A phenylalanine on a surface helix, with acidic residues close by, marks this site on a methyltransferase type 11 domain-containing protein from Dictyostelia. The binder is a 63-residue helical miniprotein. All structures here are computed, and every effect reflects a model's assessment of the predicted interface, not a measurement.

Target sequence: MTKYGEKTYWDSRYKNNTDSFDWYQDYNGLRDTFSSNINKDGKILMVGCGNSLLSEEMNKDGYKMIVNIDISTVIIDQLREKYKNCKGLEYMAANIMETPFKDDFFDFIIDKGTFDAIMCGDNLHSNALQMCEEIYRILKPLGKFILISYGEPDDRLFYLEQEETEWNIEVLEIPKPTTSQQKGVHYVYIMTKQEYQDDDDDDDNEDEEDDDDNSESDTTEDNN

Starting binder: MDIFSARELRKTVVLGERLIKDGSGEAKAIIQELIPLTEETIRTSKSPKIRLYARIVLNVLQQ

This is the structural model for those sequences.
Amino acid sequence: MTKYGEKTYWDSRYKNNTDSFDWYQDYNGLRDTFSSNINKDGKILMVGCGNSLLSEEMNKDGYKMIVNIDISTVIIDQLREKYKNCKGLEYMAANIMETPFKDDFFDFIIDKGTFDAIMCGDNLHSNALQMCEEIYRILKPLGKFILISYGEPDDRLFYLEQEETEWNIEVLEIPKPTTSQQKGVHYVYIMTKQEYQDDDDDDDNEDEEDDDDNSESDTTEDNN
Amino acid sequence: MDIFSARELRKTVVLGERLIKDGSGEAKAIIQELIPLTEETIRTSKSPKIRLYARIVLNVLQQ
Repeated sequence: MTKYGEKTYWDSRYKNNTDSFDWYQDYNGLRDTFSSNINKDGKILMVGCGNSLLSEEMNKDGYKMIVNIDISTVIIDQLREKYKNCKGLEYMAANIMETPFKDDFFDFIIDKGTFDAIMCGDNLHSNALQMCEEIYRILKPLGKFILISYGEPDDRLFYLEQEETEWNIEVLEIPKPTTSQQKGVHYVYIMTKQEYQDDDDDDDNEDEEDDDDNSESDTTEDNN
Repeated sequence: MDIFSARELRKTVVLGERLIKDGSGEAKAIIQELIPLTEETIRTSKSPKIRLYARIVLNVLQQ
């Protein structure tokens, strides 16, 4: 009931205001961070896209494939119509905490605002952890999750450093836009998913040098 | 070493959220058992990270 009420709130808000708006940072503020971390040919997920111009501006700047999700069917329907002729932008209503995507599907995942909204809501601790686990599941090895957040490391790393999400974390600061008239920074957390551990490094070492038969027959059995 | 690892503190915060929402006498009894363990972790852990995480958990349990 509360979850449906939140969707209803956002649906109503988007029905009453069709203007685009970017919370925190716009593309101008994020361009260098994105170009340093994102391959423009990669498959990108934009989480909680709302009425932000970020994906459109990225696509115009050469980012080839951006899948955008938001829990609001109202905003997704508006964006599908608005960008129906734009190759490289796709829109889907989805909840980031349980998506229909396969494991290891995206090269890059970007969130600006959805994590912070979860941190203001009910069940915030459970939901923040679940969001990170789902993002980790659908991110490719060596892929990057880029989180733009108001939250300081002391508040955010509790969730981002779970043992279930085997990624390395880099923390950057970006000055707040001058139009905000506020001094300070926004934080950017960049999680790089580790490669799956090679069984040779771990399995072979626990029984290596026993007899060294090196049977390779089981590797030929898996064509797919 | 520490009463709670970082992983156990993350599990405890999730449990604490469920227990606070439940609000039953049983849930409250479990919360009352978890509070002193969490407080002891804050008091005795030599890890600043573990102390910080335990304070996050304690704030939930004391809602």

The binder's first and third helices face that phenylalanine, Phe158, and a second patch around His125. Below, residues numbered up to 63 are the binder's, and those above 100 are the target's. Each design edits the template, meaning the best binder so far, initially the starting sequence.

Relative to the template, R10D probably binds far worse. Arg10, on the first helix, lies against Leu129, Phe158, Glu161 and Gln162, hydrogen-bonds to the backbone of Phe158 and Glu161, and forms a salt bridge with Glu163. The variant has no reliable pose, plausibly because aspartate is short, cannot donate those bonds and brings negative charge to an acidic patch.

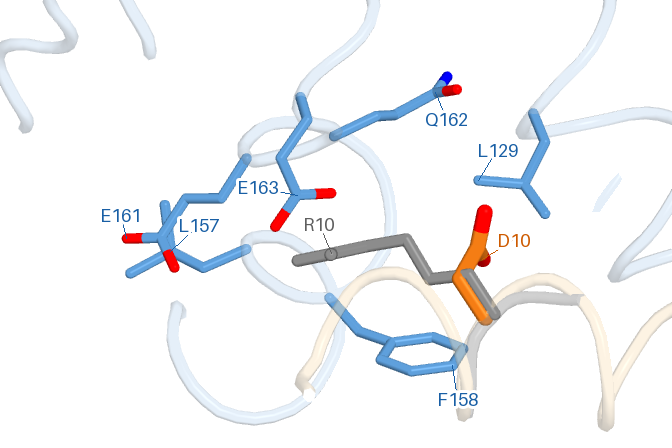
R10D laid onto the template's pose near Phe158, Glu161 and Glu163, with the old side chain gray, the new one orange and target residues blue. Each close-up shows one of several predicted models, with close polar atoms joined by dashes; a bond that most other predictions lack is treated as absent in the text.

In the prediction, K49E appears to compromise binding severely. Lys49, on the third helix, forms a salt bridge with Glu161. Reversing its charge likely turns attraction into repulsion, and the model cannot place the binder with confidence.

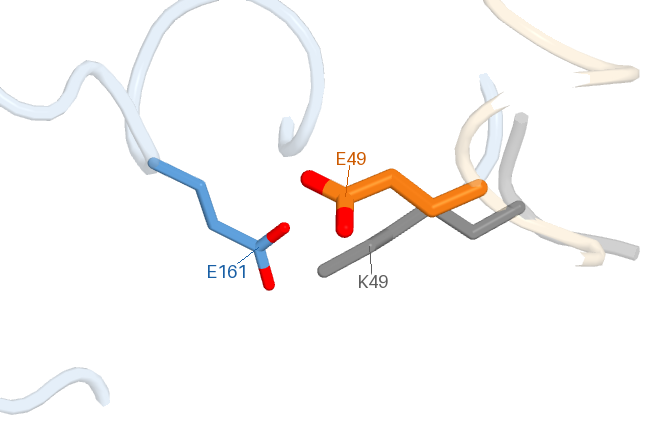
K49E laid onto the template's pose beside Glu161.

Together, A6H, R10H, E17R and Y53N seem to strongly disfavor the modelled complex. Ala6 has no consistent contact, but Arg10 has many, and Tyr53 rests on Phe158 while hydrogen-bonding to Glu161. Glu17, on the first helix, touches Asn123 and His125 and hydrogen-bonds to the Ser126 side chain and the backbone of Leu124, His125 and Ser126. No dependable pose remains, and no single edit can be blamed.

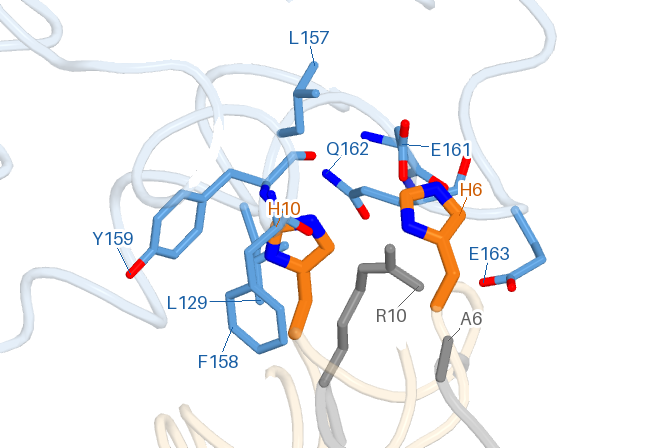
R10H and A6H laid onto the template's pose near Phe158 and Glu163.

The F4L variant is predicted to associate more readily than the template. Position 4 sits in the binder's N-terminal loop, where neither phenylalanine nor leucine keeps hold of the target, so contacts do not explain the gain. F4L joins the template.

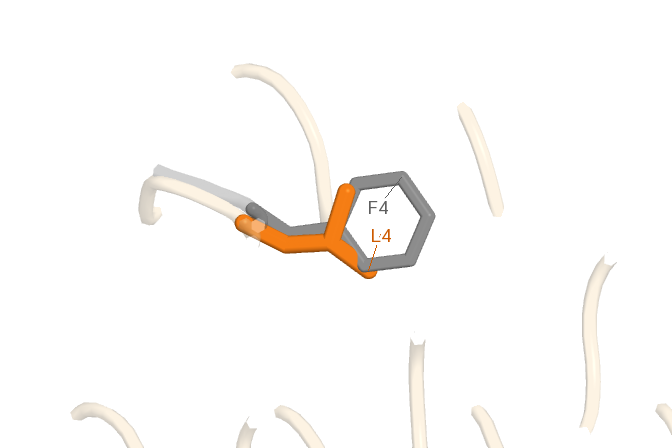
F4L, with no target residue close enough to draw.

The design with M1Q, L9Y, R55S and I56R is computed to be a far worse binder than the template. Met1 and Arg55 make no lasting contact, Leu9 grazes Phe158, and Ile56, on the third helix, sits against that ring. The variant's placement is uncertain. A charge replacing nonpolar Ile56 is one possible cause among the four edits.

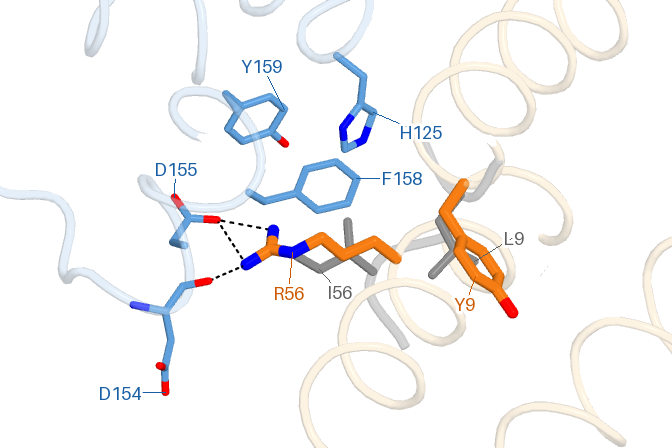
I56R and L9Y near His125, Asp155 and Phe158.

Combining E17V, L52N, I56W and V60T probably makes binding far weaker. Valine cannot form Glu17's hydrogen bonds, while the other edits alter the third helix where Leu52 meets Asp154, Ile56 meets Phe158 and Val60 meets His125. No trustworthy pose emerges, and the effects cannot be separated.

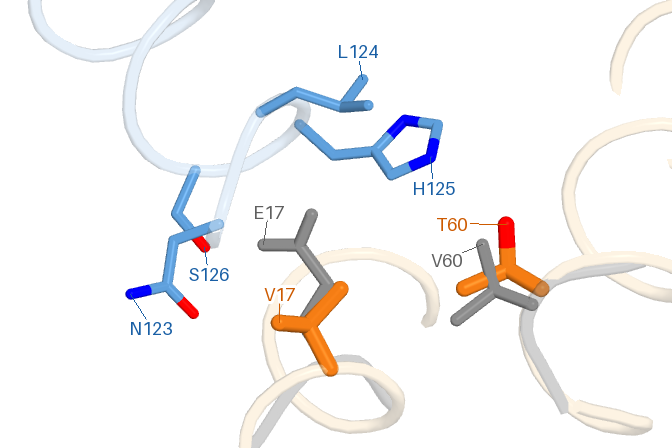
E17V and V60T laid onto the template's pose near Asn123 through Ser126.

V60L appears to boost predicted binding. Both valine and leucine lie against His125, so the partner is unchanged. Leucine's longer reach may cover the ring better, and it generally suits a helix better than valine does. The template now carries F4L and V60L.

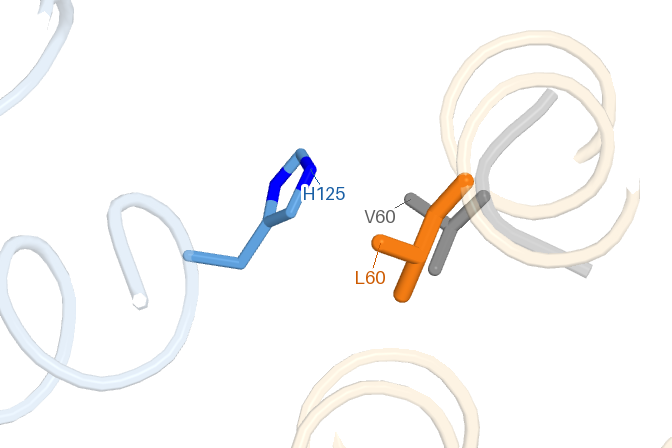
V60L beside His125.

Relative to the template, V14L seems to disfavor complex formation in the model. Val14, on the first helix, only brushes Ser126 and Leu129, whereas leucine presses against both. More contact is not automatically helpful: the added bulk may crowd the neighboring interactions. Val14 stays.

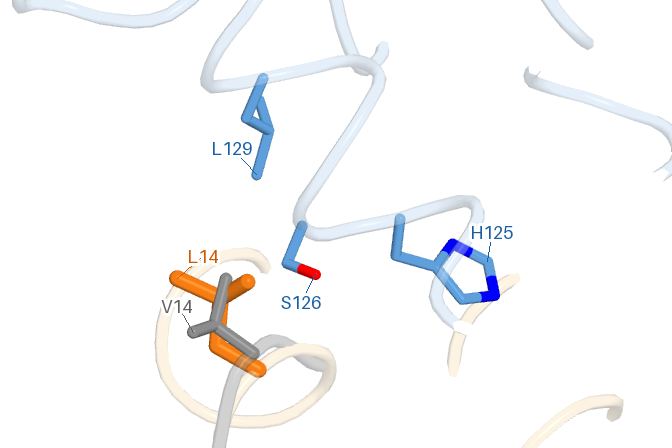
V14L near His125, Ser126 and Leu129.

The E17A variant is expected to associate far less readily than the template. Alanine removes the carboxylate that bonds to Leu124, His125 and Ser126, and the model finds no convincing pose. Those residues begin a target helix, where exposed backbone NH groups welcome a negative acceptor, so Glu17 likely acts as a helix cap.

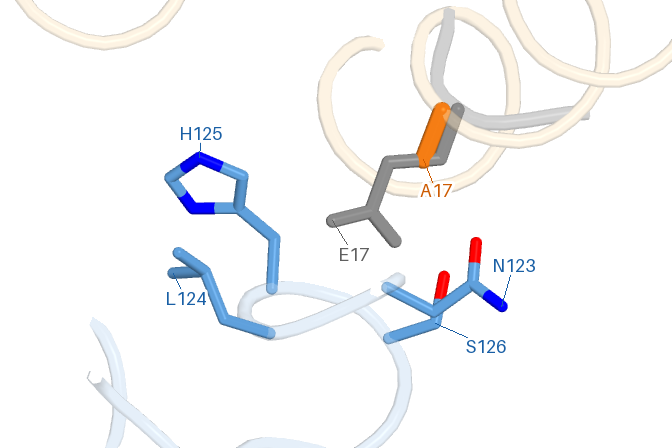
E17A laid onto the template's pose near Asn123 through Ser126.

With E17V alone, the design is a far worse predicted binder than the template. Valine touches His125 and Ser126 but makes none of the hydrogen bonds, and the binder shifts. Lys11 gains a salt bridge with Glu163, and Asn59 a hydrogen bond to His125. Meanwhile Arg7 stops resting on Glu163, and Arg10 loses both its Gln162 contact and its bond to the Phe158 backbone. Glu17 thus seems to help position the whole interface.

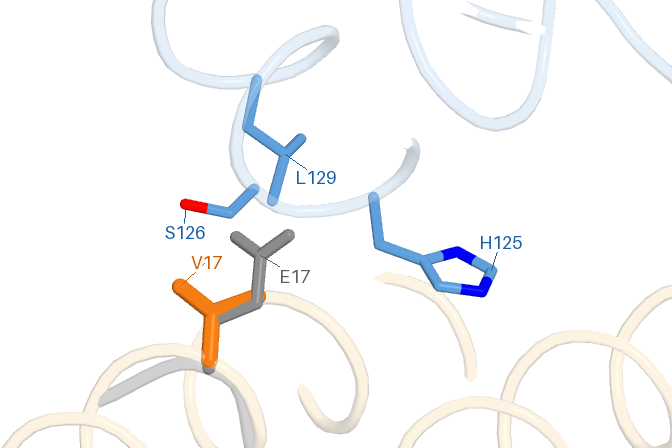
E17V near His125, Ser126 and Leu129, with the old binder laid onto the new pose.

E17K probably binds far worse than the template. Lysine is long and polar like glutamate, but it is positive and donates hydrogen bonds where the target's backbone seems to need an acceptor. The pose is left unresolved.

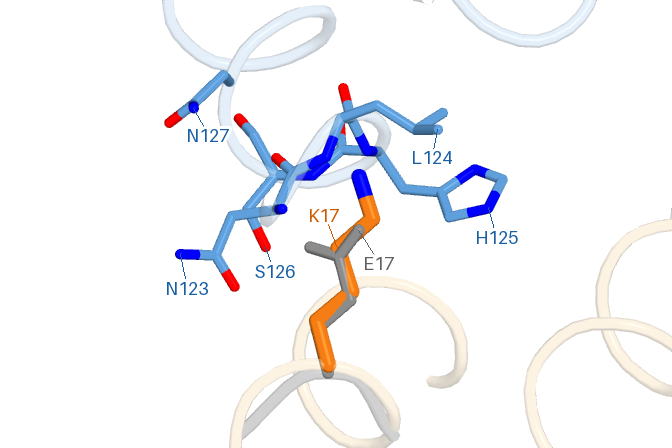
E17K laid onto the template's pose near Asn123 through Asn127.

In the model, I56K appears to compromise binding heavily. Lysine retains isoleucine's contact with Phe158, reaches His125 and adds a salt bridge with Asp155. That bridge apparently cannot repay the cost of putting a charge where a branched hydrocarbon covered the ring.

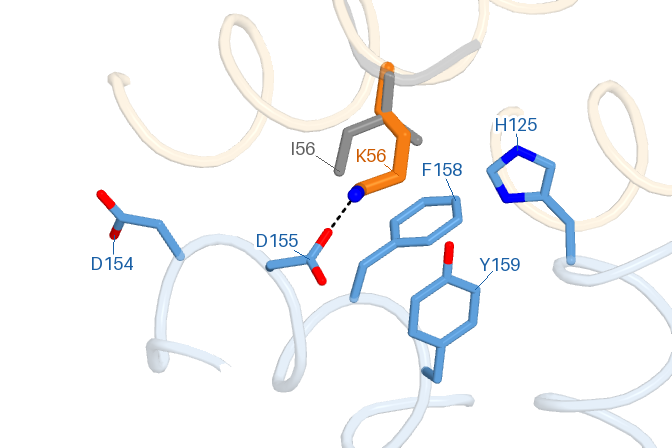
I56K near His125, Asp155 and Phe158.

As a set, R7Q, L9Y, V14I and L52V seem to greatly disfavor the predicted complex. On the first helix, Gln7 still touches Glu163 and bonds to its backbone, but Arg7's salt bridge with Glu164 becomes a hydrogen bond. Tyr9 leans more fully on Phe158, Ile14 meets Leu129, and Val52 keeps the Asp154 contact. The lost charge may matter, though this design does not isolate it.

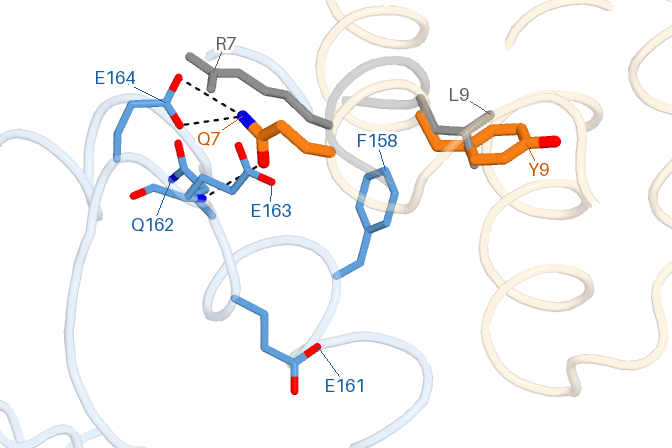
R7Q and L9Y near Phe158, Glu163 and Glu164.

The E17H variant is modelled as associating far less readily than the template, with no settled pose. Histidine can accept a hydrogen bond, but its mostly neutral ring probably cannot engage several backbone groups as a carboxylate does.

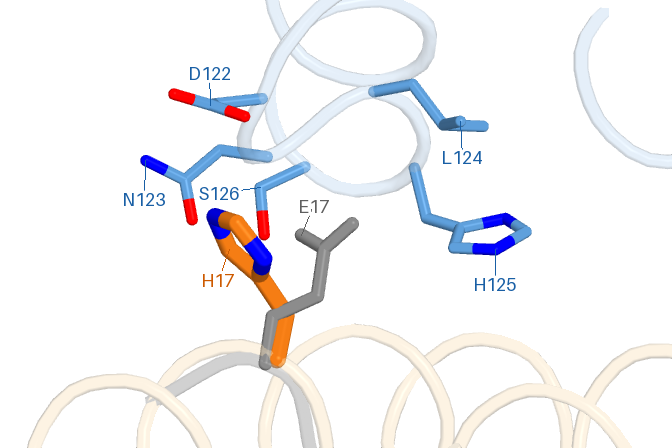
E17H laid onto the template's pose near Asp122 through Ser126.

E17F gives a far worse binder than the template, by prediction. An aromatic ring might in principle stack on His125, but it offers nothing to the backbone donors that Glu17 satisfies. The model again yields no credible placement.

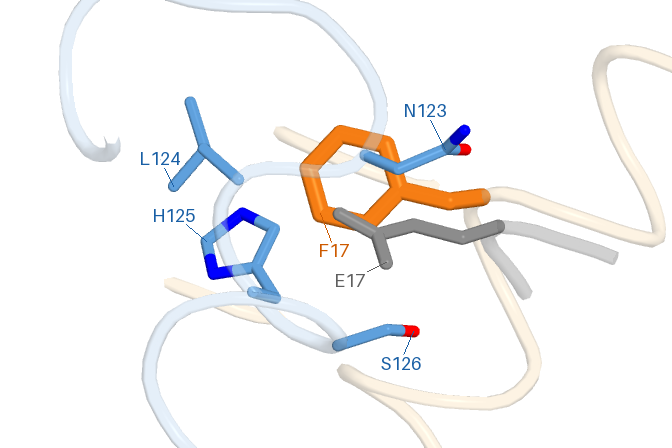
E17F laid onto the template's pose near Asn123 through Ser126.

The design with M1P, P36G, L52I and Y53F probably binds better than the template. Position 1, in the N-terminal loop, and position 36, on the second helix, have no regular target contact before or after. Ile52 meets Asp154 as leucine did. Phe53 gives up tyrosine's hydrogen bond to Glu161 but stays on Phe158 and adds Leu157. That nonpolar fit may help, although no edit can be credited alone. All four enter the template.

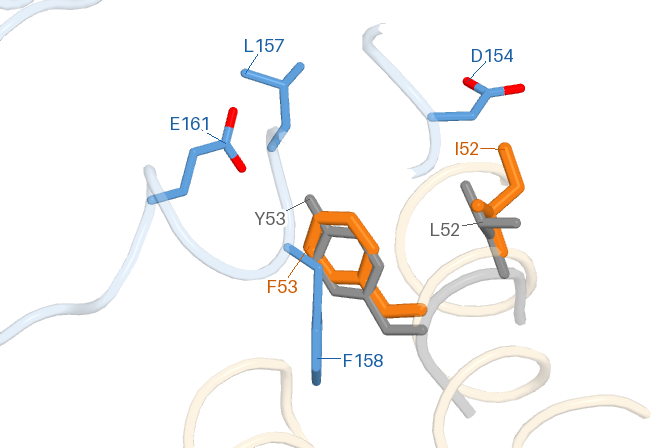
Y53F and L52I near Asp154, Leu157, Phe158 and Glu161.

A6G, R10F, V14I and F53I together appear to compromise predicted binding severely, leaving no reliable pose. Ala6 only skims Glu163, as Val14 does Ser126 and Leu129. The larger changes remove Arg10's charge and hydrogen-bond donors, along with the Phe53 ring that covers Leu157 and Phe158. Either could contribute, as could a helix-loosening glycine.

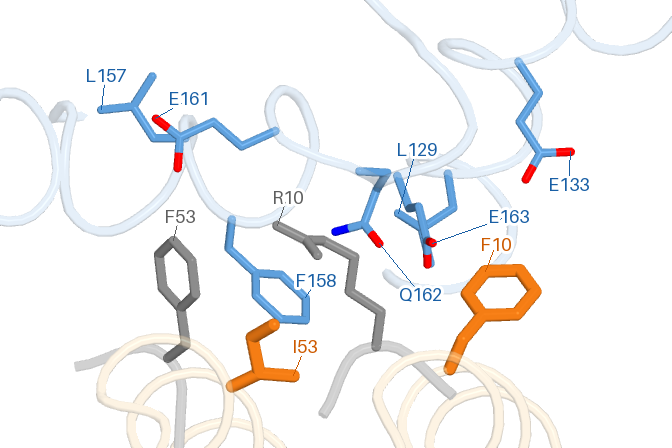
R10F and F53I near Leu129, Leu157, Phe158 and Glu163.

The best design overall carries M1P, F4L, P36G, L52I, Y53F and V60L. It has a confidently modelled interface and is predicted to bind far better than the starting sequence.

Final binder: PDILSARELRKTVVLGERLIKDGSGEAKAIIQELIGLTEETIRTSKSPKIRIFARIVLNLLQQ

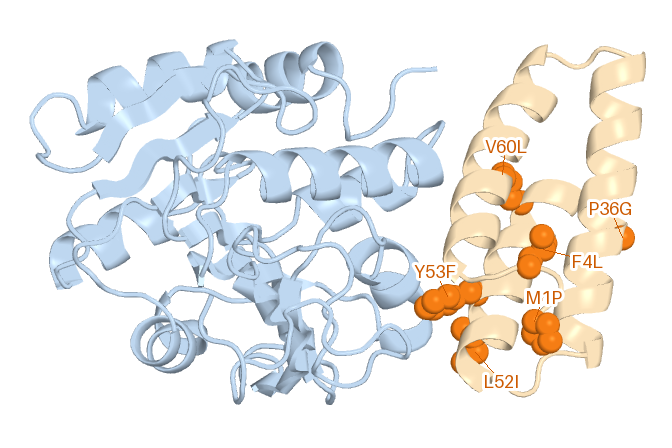
The final complex, with the target pale blue, the binder pale orange and side chains that differ from the start as orange spheres.

For this target, the predictions favor polar anchors on either side of a nonpolar center. At one side, they favor glutamate at position 17, bonding to the backbone of Leu124 through Ser126, since small, branched, basic and aromatic replacements all fare far worse. At the other, they favor positive charge: Arg10 at Glu163 and the neighboring backbone, Lys49 at Glu161 and, on weaker evidence, Arg7 at Glu164.

In between, the favored design covers Phe158 with Val13, Phe53, Ile56 and Val57, extends to Leu157 through Phe53, sets Ile52 against Asp154, and meets His125 with Val13 and Leu60. The predictions argue against acids at positions 10 and 49, leucine's extra bulk at 14, and positive charge at 56, even when it brings a new salt bridge.